The target is an RNA pyrophosphohydrolase from Planococcaceae: MMVELRKKVLAYITRGDGPDQQLLVYTMKDHPESGVQVPGGTIDRGELLMDALYREIEEETGILKDDLVLIGKLAKNTYFPRHRDRKYERTIFQLEYKGDGPDQWEHTVTGEGKDQGLELEIRWMRLSDIPDLAEKQDMAIDAL

The starting binder is an antibody Fv with a heavy and a light variable domain: VH: QITLKESGPTLVKPTQTLTLTCTVSGFSLTYYFVHWIRQPPGKALEWLGVIFYNGNTLYNAAFMSRLTITKDNSKNQVVLTMNNMDPVDTATYYCARYNHFIGELEYWGQGTLVTVSS VL: DIQMTQSPSSLSASVGDRVTITCKASQDINEDLAWYQQKPGKAPKLLIYKASTRLTGVPDRFSGSGYGTDFTFTISSLQPEDIATYFCQQSKKRPATFGQGTKLEIK

This is the structural model for those sequences.
């Protein structure tokens, strides 16, 4: 049986330098049990990896590509979800925020997918304050 | 215990407006989406629309000109209004709760059959 | 809209048989596919989400697999209580769309 590969992206959106460097994170409004997360999602069939990255950022945060500078790829790893014969490939990028938006805001997820309409609370968090992220999304924090 | 229950008229004449109420319990409408879905006799289910936490809605384009979904969080009620009913709108109408952790409609009402005829 | 085509439309099998139902999407939906059971006169019951993940409390005989456009639902050993209509639903893009269903009967 062939193991199916799913490609995913994560965005570490940063601002500031040194000990003041911050990461953009979100939680689901009124659902703190969902954990703290970073923007990301699945790369669609035929979609370019970078197009998926910017699409997920805009859908989940409202941040436009023009307010971001791609710094580079931090990590690429693969793993098997528990009890499945599929393989996930997760690529993590760092992007620097160049906008002048607020320090926190609420955003309603856009796009046409199943997450459309979810309300997210988005904020900047110092790297030193980052808790464990949902689904091990913090695996490349040390590379920042 | 999470429940949803559809109520309203079971017979509607052509051109009339249908109003159905989904009464929920065991969860808060401030935290969960509620969807409306219908099933014509012997046919596939059709998604009609959703009302989000903040009261915003999204409708299936095929029905959006005739469809309104509203809610009253304090009464635990979601209301479907569909204008200009036609015999082809005869169906069982369901309300259902979306579970955003699994990304699917997990809890469904029992449904109510609405017949549109003269 | 993404069209979901199910086959077969009806199926007759014996207790203990392996039953397989397929669902095909008109475009790539990744793994955003659910399977429902609907018994006569009752609301749909969610069995499987993300193509292959069973909901808590769903018996192990029910399974699902697939990615992209082609998906399979299997009952490994049919039981008398499994008489129902089974259908798939895509959740990749709204509006959510459903397969026409497979009516399963016991011989």
């Amino acid at each position: 049986m062939m193991v199916e590969l799913r490609k995913k992206v994560l965005a570490y959106i940063t601002r500031g330098d040194g000990p003041d460097q911050q990461l953009l994170v979100y939680t689901m409004k009124d659902h703190p049990e969902s954990g703290v997360q970073v923007p990301g999602g699945t790369i669609d069939r035929g979609e370019l990896l970078m197009d998926a990255l910017y699409r997920e950022i805009e859908e989940e945060t409202g941040i436009l590509k023009d307010d971001l500078v791609l710094i580079g790829k931090l990590a690429k790893n693969t793993y098997f979800p528990r009890h499945r014969d599929r393989k996930y490939e997760r690529t993590i990028f760092q992007l620097e925020y160049k906008g002048d938006g607020p320090d926190q805001w609420e955003h309603t997820v856009t796009g046409e997918g199943k997450d459309q309409g979810l309300e997210l609370e988005i904020r900047w968090m110092r790297l030193s304050d980052i808790p464990d992220l949902a689904e091990k999304q913090d695996m490349a924090i040390d590379a920042l | 215990q999470i429940t949803l229950k559809e109520s309203g008229p079971t017979l509607v004449k052509p051109t009339q407006t249908l109003t159905l109420t989904c009464t929920v319990s065991g969860f808060s409408l401030t935290y969960y989406f509620v969807h409306w879905i219908r099933q014509p006799p012997g046919k596939a289910l059709e998604w009609l629309g959703v009302i989000f936490y903040n009261g915003n809605t999204l409708y299936n384009a095929a029905f959006m000109s005739r469809l309104t979904i509203t809610k009253d969080n304090s009464k635990n009620q979601v209301v479907l209004t569909m204008n200009n009913m036609d015999p082809v709108d005869t169906a069982t109408y369901y309300c259902a709760r979306y579970n955003h952790f699994i990304g699917e409609l997990e809890y469904w009402g029992q449904g109510t059959l609405v017949t549109v005829s003269s | 809209d993404i069209q979901m085509t199910q086959s077969p439309s009806s199926l007759s099998a014996s207790v203990g048989d392996r039953v397989t139902i397929t669902c095909k999407a008109s475009q790539d939906i990744n793994e955003d596919l659910a399977w429902y059971q609907q018994k006569p006169g009752k609301a749909p019951k969610l069995l499987i989400y993300k193509a292959s993940t069973r909901l808590t409390g769903v018996p192990d005989r029910f399974s699902g697999s697939g990615y992209g456009t082609d998906f399979t639902f299997t009952i490994s050993s049919l039981q008398p209580e499994d008489i129902a209509t089974y259908f798939c639903q895509q959740s990749k893009k709204r509006p959510a769309t459903f397969g026409q269903g497979t009516k399963l009967e016991i011989k």

Much of the site lies along target residues E112 to E119, where charged side chains such as K114 and D115 sit near G117 and the hydrophobic L118. It also takes in target residues around H31 and D44, and the basic R6, R84 and R86. Numbering is sequential along each chain shown, rather than following an antibody scheme. Nothing here is measured: all structures and binding effects are computational predictions.

In trial 1, heavy Y32Q is predicted to reduce affinity compared with the starting design. The mutation trades an aromatic ring in CDR-H1 for a flexible amide. Neither design can be placed reliably on the target, so contacts cannot explain the loss. The tyrosine stays.

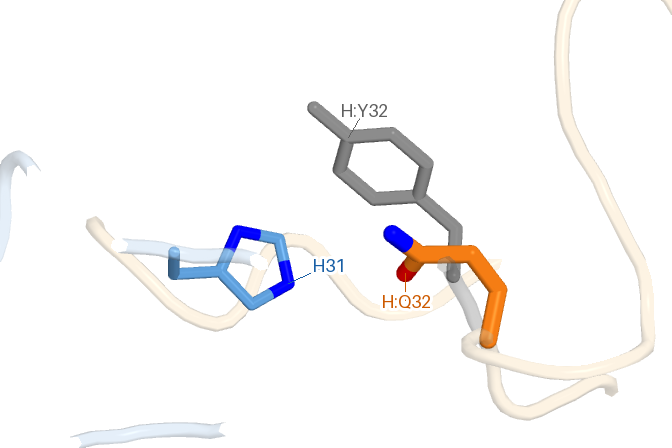
Heavy Y32Q is shown with target H31, with the old side chain in gray, the new one in orange and the target in blue. These views use one predicted model apiece and draw its polar contacts as dashes; the text goes by what most predictions agree on, which may be fewer bonds.

Trial 2 introduces light R94N, which is expected to lower binding. A long, positive side chain in CDR-L3 becomes short and neutral, but the binding geometry is too uncertain to say which property matters. The arginine is kept.

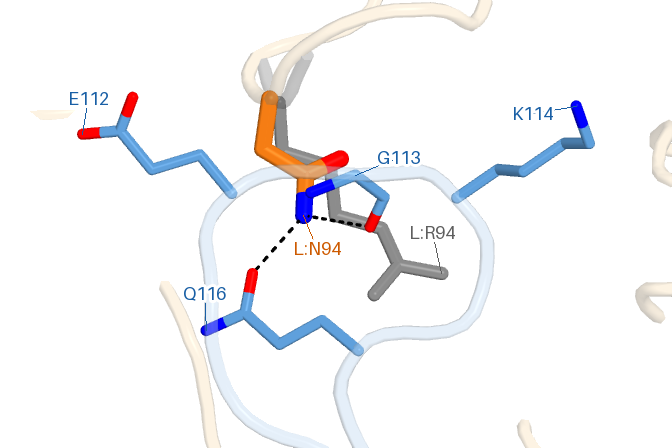
Light R94N is shown with target E112, G113, K114 and Q116.

For heavy G103D, in trial 3, the prediction is impaired binding. Aspartate adds charge and restricts the CDR-H3 backbone more than glycine does, although no dependable structure ties either effect to the result. The starting design stands.

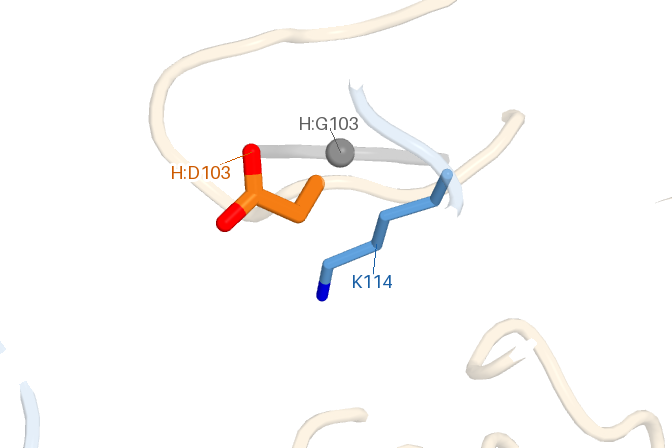
Heavy G103D is shown with target K114.

With light S52D, in trial 4, the binder is predicted to hold the target more tightly. The complex can now be modelled with confidence, and the new CDR-L2 aspartate forms a salt bridge with target R86. A negative charge probably suits this arginine-rich patch better than a neutral hydroxyl. This becomes the best design so far.

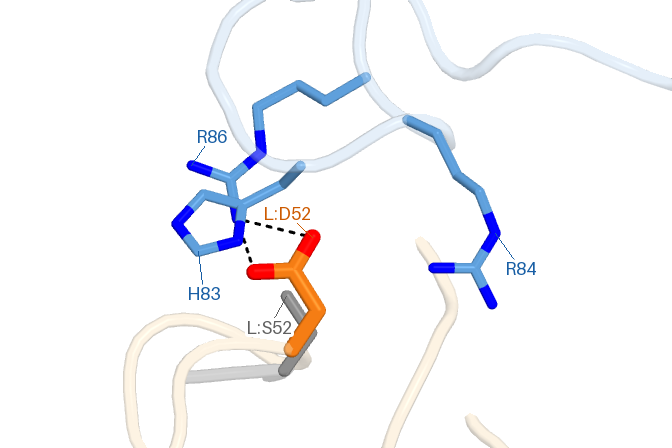
Light S52D is shown with target H83, R84 and R86.

The heavy Y53T mutation of trial 5 enhances predicted affinity. In CDR-H2, the tyrosine rests against target L118 and E119 and hydrogen-bonds to the E119 backbone. Threonine only grazes E119, and heavy H100 also loses its contact with target L118. These losses do not explain the gain, though the bulky ring may carry some cost in fit. The mutation is carried forward alongside light S52D.

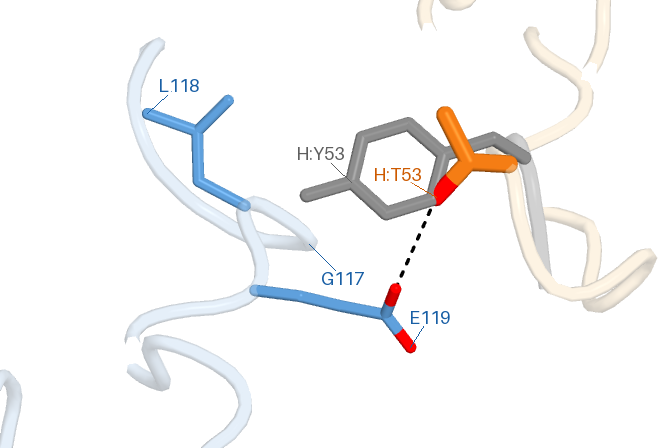
Heavy Y53T is shown with target G117, L118 and E119.

Trial 6 tests light D32Y, which weakens the modelled interaction. The CDR-L1 aspartate makes a salt bridge with target K114, whereas tyrosine lies against that lysine and hydrogen-bonds to target T42. Among other shifts, light E31 gains a salt bridge to target K8, while light N30 and T53 lose hydrogen bonds to target D44 and R84, respectively. The new contacts apparently do not repay the losses, and the aspartate stays.

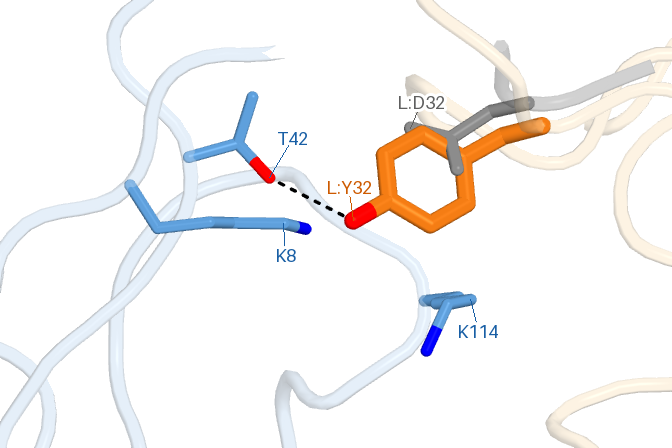
Light D32Y is shown with target K8, T42 and K114.

In trial 7, light R94H is predicted to roughly preserve the affinity of the best design so far. Both residues make a backbone-to-backbone hydrogen bond with target E112. Histidine gives up arginine's contacts with target K114 and Q116 but bonds to the backbone of target G113. Meanwhile, heavy Y98 gains a hydrogen bond to target D115, and heavy H100 again meets target L118. The changes seem to balance, and the mutation is not adopted.

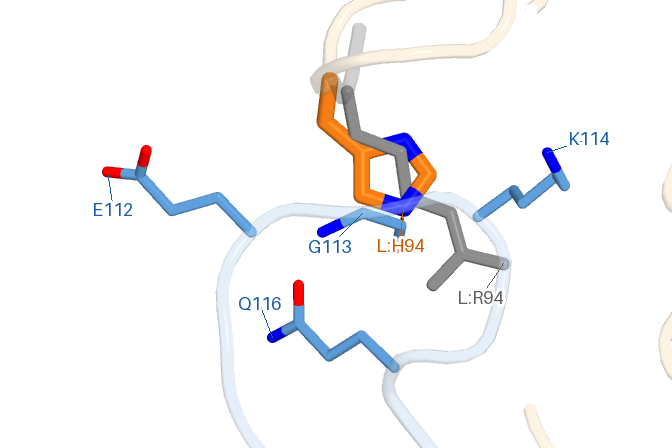
Light R94H is shown with target E112, G113, K114 and Q116.

Introducing heavy F33H/N54Q in trial 8 is expected to lower binding sharply. The CDR-H1 phenylalanine covers target G117 and L118, while histidine reaches only L118. In CDR-H2, glutamine replaces a faint contact with target E119 by a hydrogen bond to the G117 backbone. Poorer hydrophobic packing is a plausible cause, but the two effects cannot be separated. Neither mutation is kept.

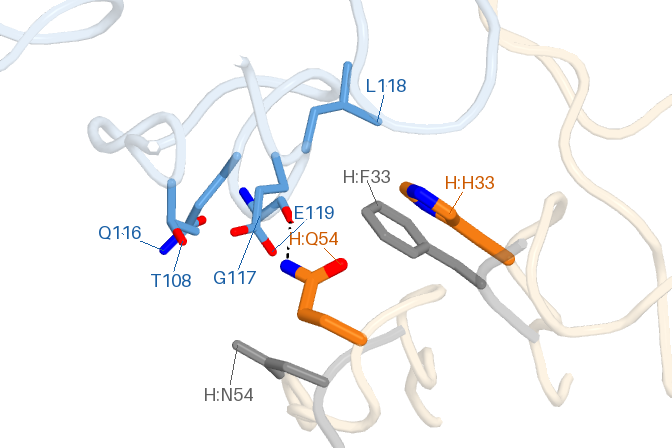
Heavy F33H/N54Q is shown with target T108, Q116, G117, L118 and E119.

For heavy F33R/light R94P, in trial 9, the prediction is severely impaired binding. The variant has no reliable placement on the target. Arginine puts a charge where a ring lay on target G117 and L118, and proline constrains a backbone that bonded to target E112. Either could be disruptive, and both are dropped.

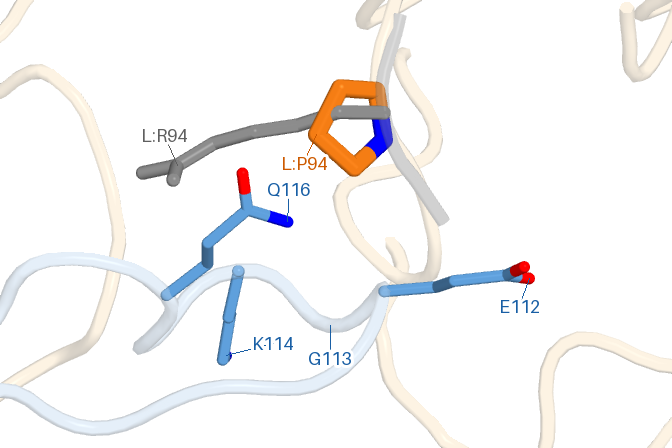
Light R94P is shown with target E112, G113, K114 and Q116.

With heavy F33G, in trial 10, the binder is predicted to hold the target more loosely. Glycine makes no lasting contact in place of the ring's packing against target G117 and L118, and heavy Y98 loses a hydrogen bond to the backbone of target K114. This single mutation suggests that the phenylalanine matters in its own right, and it stays.

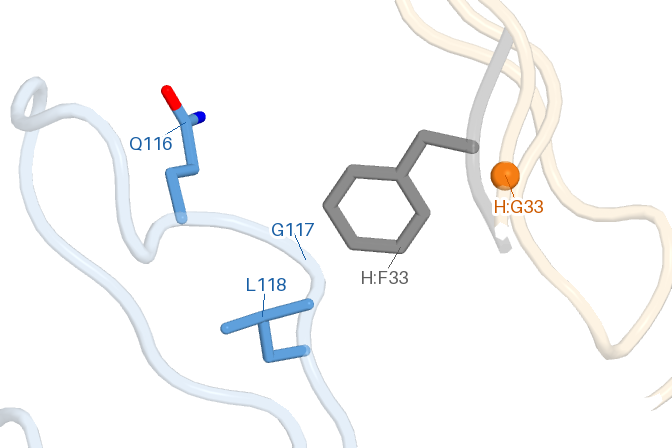
Heavy F33G is shown with target Q116, G117 and L118.

The light K92R mutation of trial 11 reduces predicted affinity. Either side chain forms a salt bridge from CDR-L3 to target D44, but arginine also comes close to the positive target R55. Packing is lost between heavy H100 and target M28, and between light K93 and target E112. Repulsion may explain why such a conservative swap is costly. The lysine is retained.

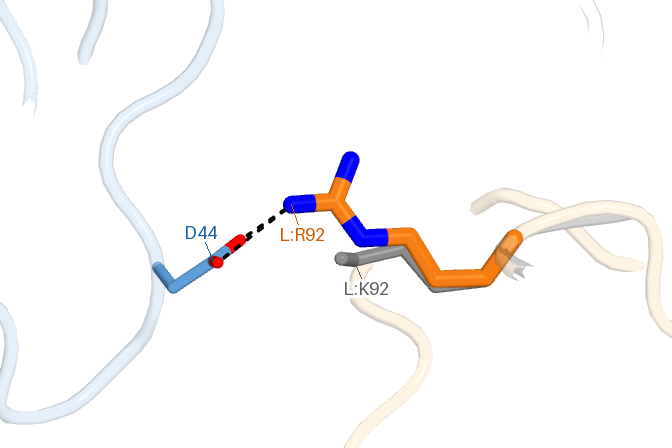
Light K92R is shown with target D44.

Trial 12 tests heavy Y32R, which weakens the modelled interaction. Tyrosine lies against target H31, while arginine hydrogen-bonds to it and forms a salt bridge with target E33. Heavy Y98 also loses its bond to the backbone of target K114. Polar contacts must compete with water, so they may be worth less here than ring packing, a reading that also fits heavy Y32Q. The tyrosine remains.

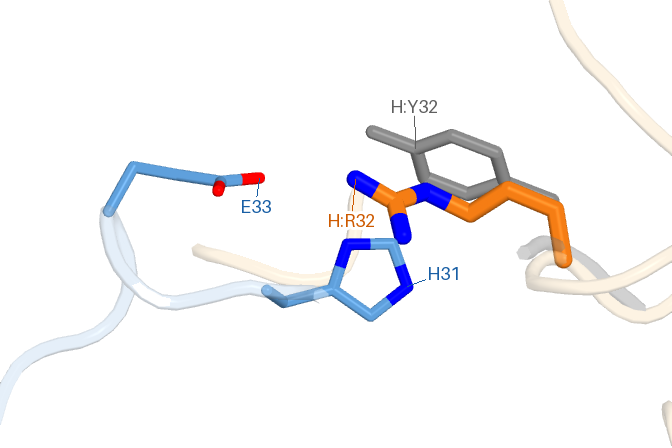
Heavy Y32R is shown with target H31 and E33.

In trial 13, heavy G103D, now made in the design carrying light S52D and heavy Y53T, is again predicted to reduce affinity. Aspartate presses against target K114, which glycine only brushes, but forms no salt bridge. Heavy T53 and H100 gain hydrogen bonds to target D30 and H31, respectively, while light K93 loses its packing with target E112. The contacts give no clear explanation, though the loop may need glycine's flexibility. The mutation is set aside.

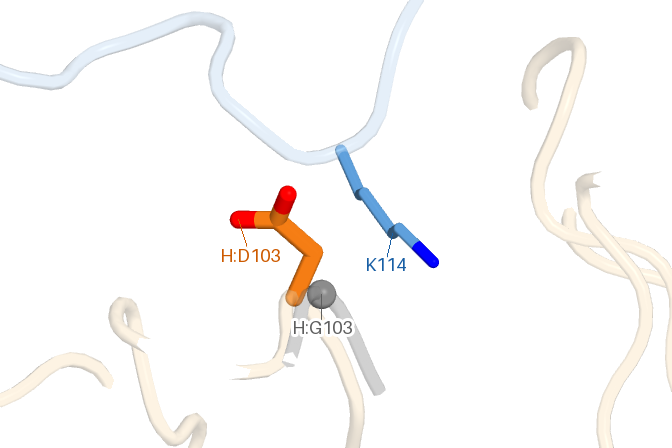
Heavy G103D is shown with target K114.

Introducing heavy Y31S/L58D in trial 14 is expected to raise binding. In CDR-H1, serine sheds the tyrosine's packing against target D30 and H31 but keeps the backbone hydrogen bond to H31. Heavy position 58, in CDR-H2, only skims target Q116 before and after. The benefit may be indirect, since heavy Y98 gains a hydrogen bond to target D115, and light R94 gains packing and a hydrogen bond with target Q116. Neither mutation can be credited alone, and both join the best design so far.

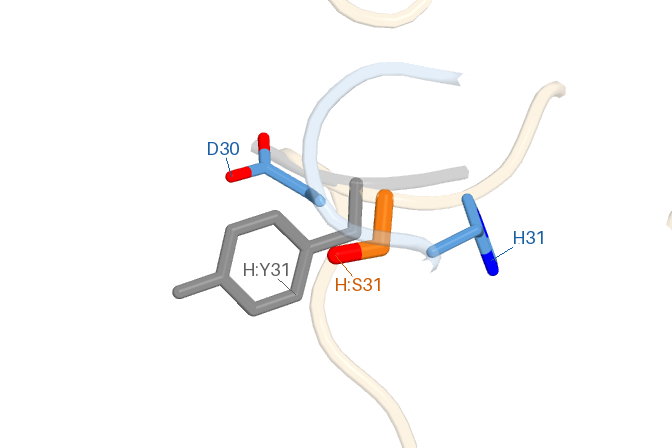
Heavy Y31S is shown with target D30 and H31.

For heavy F101P, in trial 15, the prediction is impaired binding. The CDR-H3 phenylalanine sits against target E33 and S34, whereas proline scarcely reaches S34. Heavy N54 and light R94 also lose packing, although light E31 gains a salt bridge to target K8. The missing ring, a stiffer loop or both could be responsible. The phenylalanine is kept.

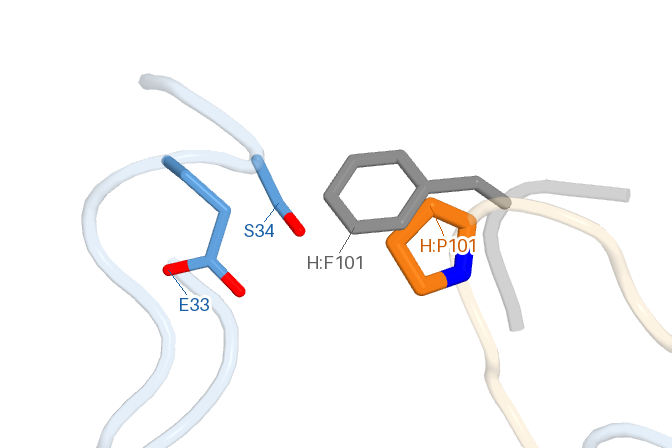
Heavy F101P is shown with target E33 and S34.

With light D52S, in trial 16, the binder is predicted to hold the target more loosely. In the best design so far, the aspartate forms salt bridges with target R6, R84 and R86. Serine offers only a hydrogen bond to R86, and a new salt bridge from light E31 to that arginine apparently cannot compensate. This reversal agrees with trial 4, and the aspartate stays.

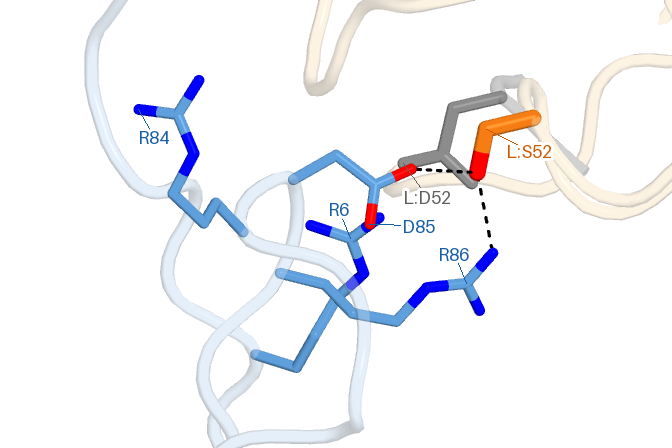
Light D52S is shown with target R6, R84, D85 and R86.

The light K50D/R94Q pair of trial 17 greatly reduces predicted affinity. The CDR-L2 lysine packs against target R84 and bonds to it through the backbone, despite lying near the like charge of target K114. Aspartate instead forms salt bridges with target R82 and K114, but the R84 contacts disappear, as do a salt bridge from light E31 and packing from light T53 to that residue. Glutamine keeps the backbone bond to target E112 and loses those to K114 and Q116. Either mutation could dominate, so better local charge pairing is no guarantee of an overall gain. Both are discarded.

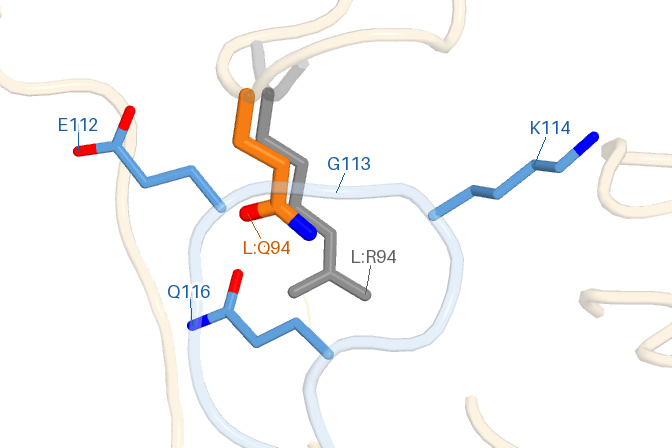
Light R94Q is shown with target E112, G113, K114 and Q116.

The best design overall comes from trial 14. It carries heavy Y31S/Y53T/L58D and light S52D, has a confidently modelled interface, and is predicted to bind far better than the start.

Its sequence is: VH: QITLKESGPTLVKPTQTLTLTCTVSGFSLTSYFVHWIRQPPGKALEWLGVIFTNGNTDYNAAFMSRLTITKDNSKNQVVLTMNNMDPVDTATYYCARYNHFIGELEYWGQGTLVTVSS VL: DIQMTQSPSSLSASVGDRVTITCKASQDINEDLAWYQQKPGKAPKLLIYKADTRLTGVPDRFSGSGYGTDFTFTISSLQPEDIATYFCQQSKKRPATFGQGTKLEIK

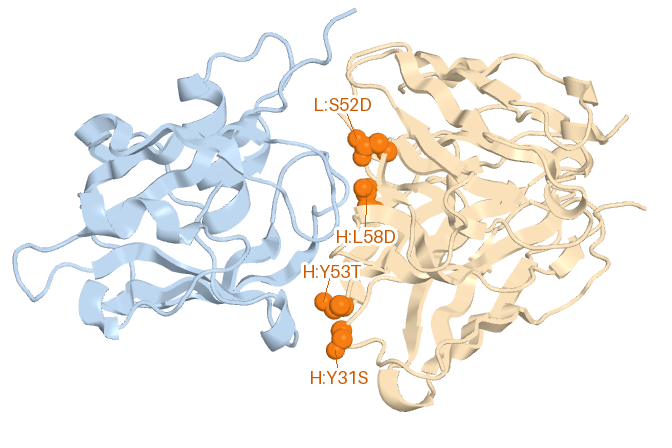
The final complex is shown with the target in pale blue, the binder in pale orange and the side chains that differ from the start as orange spheres.

Against this target, the predictions favor a light chain with well-placed charges: aspartate at light 52 for target R6, R84 and R86, aspartate at light 32 for target K114, and lysine at light 92 for target D44. Light E31 and K93 also form modelled salt bridges, though neither is tested. At light 94, arginine or histidine can supply hydrogen bonds to the target loop around K114.

On the heavy chain, the predictions favor aromatic rings at particular positions: heavy Y32 against target H31, heavy F33 against target G117 and L118, and heavy F101 against target E33 and S34. Smaller residues are preferred elsewhere, with threonine at heavy 53, glycine at heavy 103, and serine at heavy 31 together with aspartate at heavy 58. They argue against giving up those rings or the light-chain aspartates, even for new hydrogen bonds, and against bringing a positive charge close to target R55.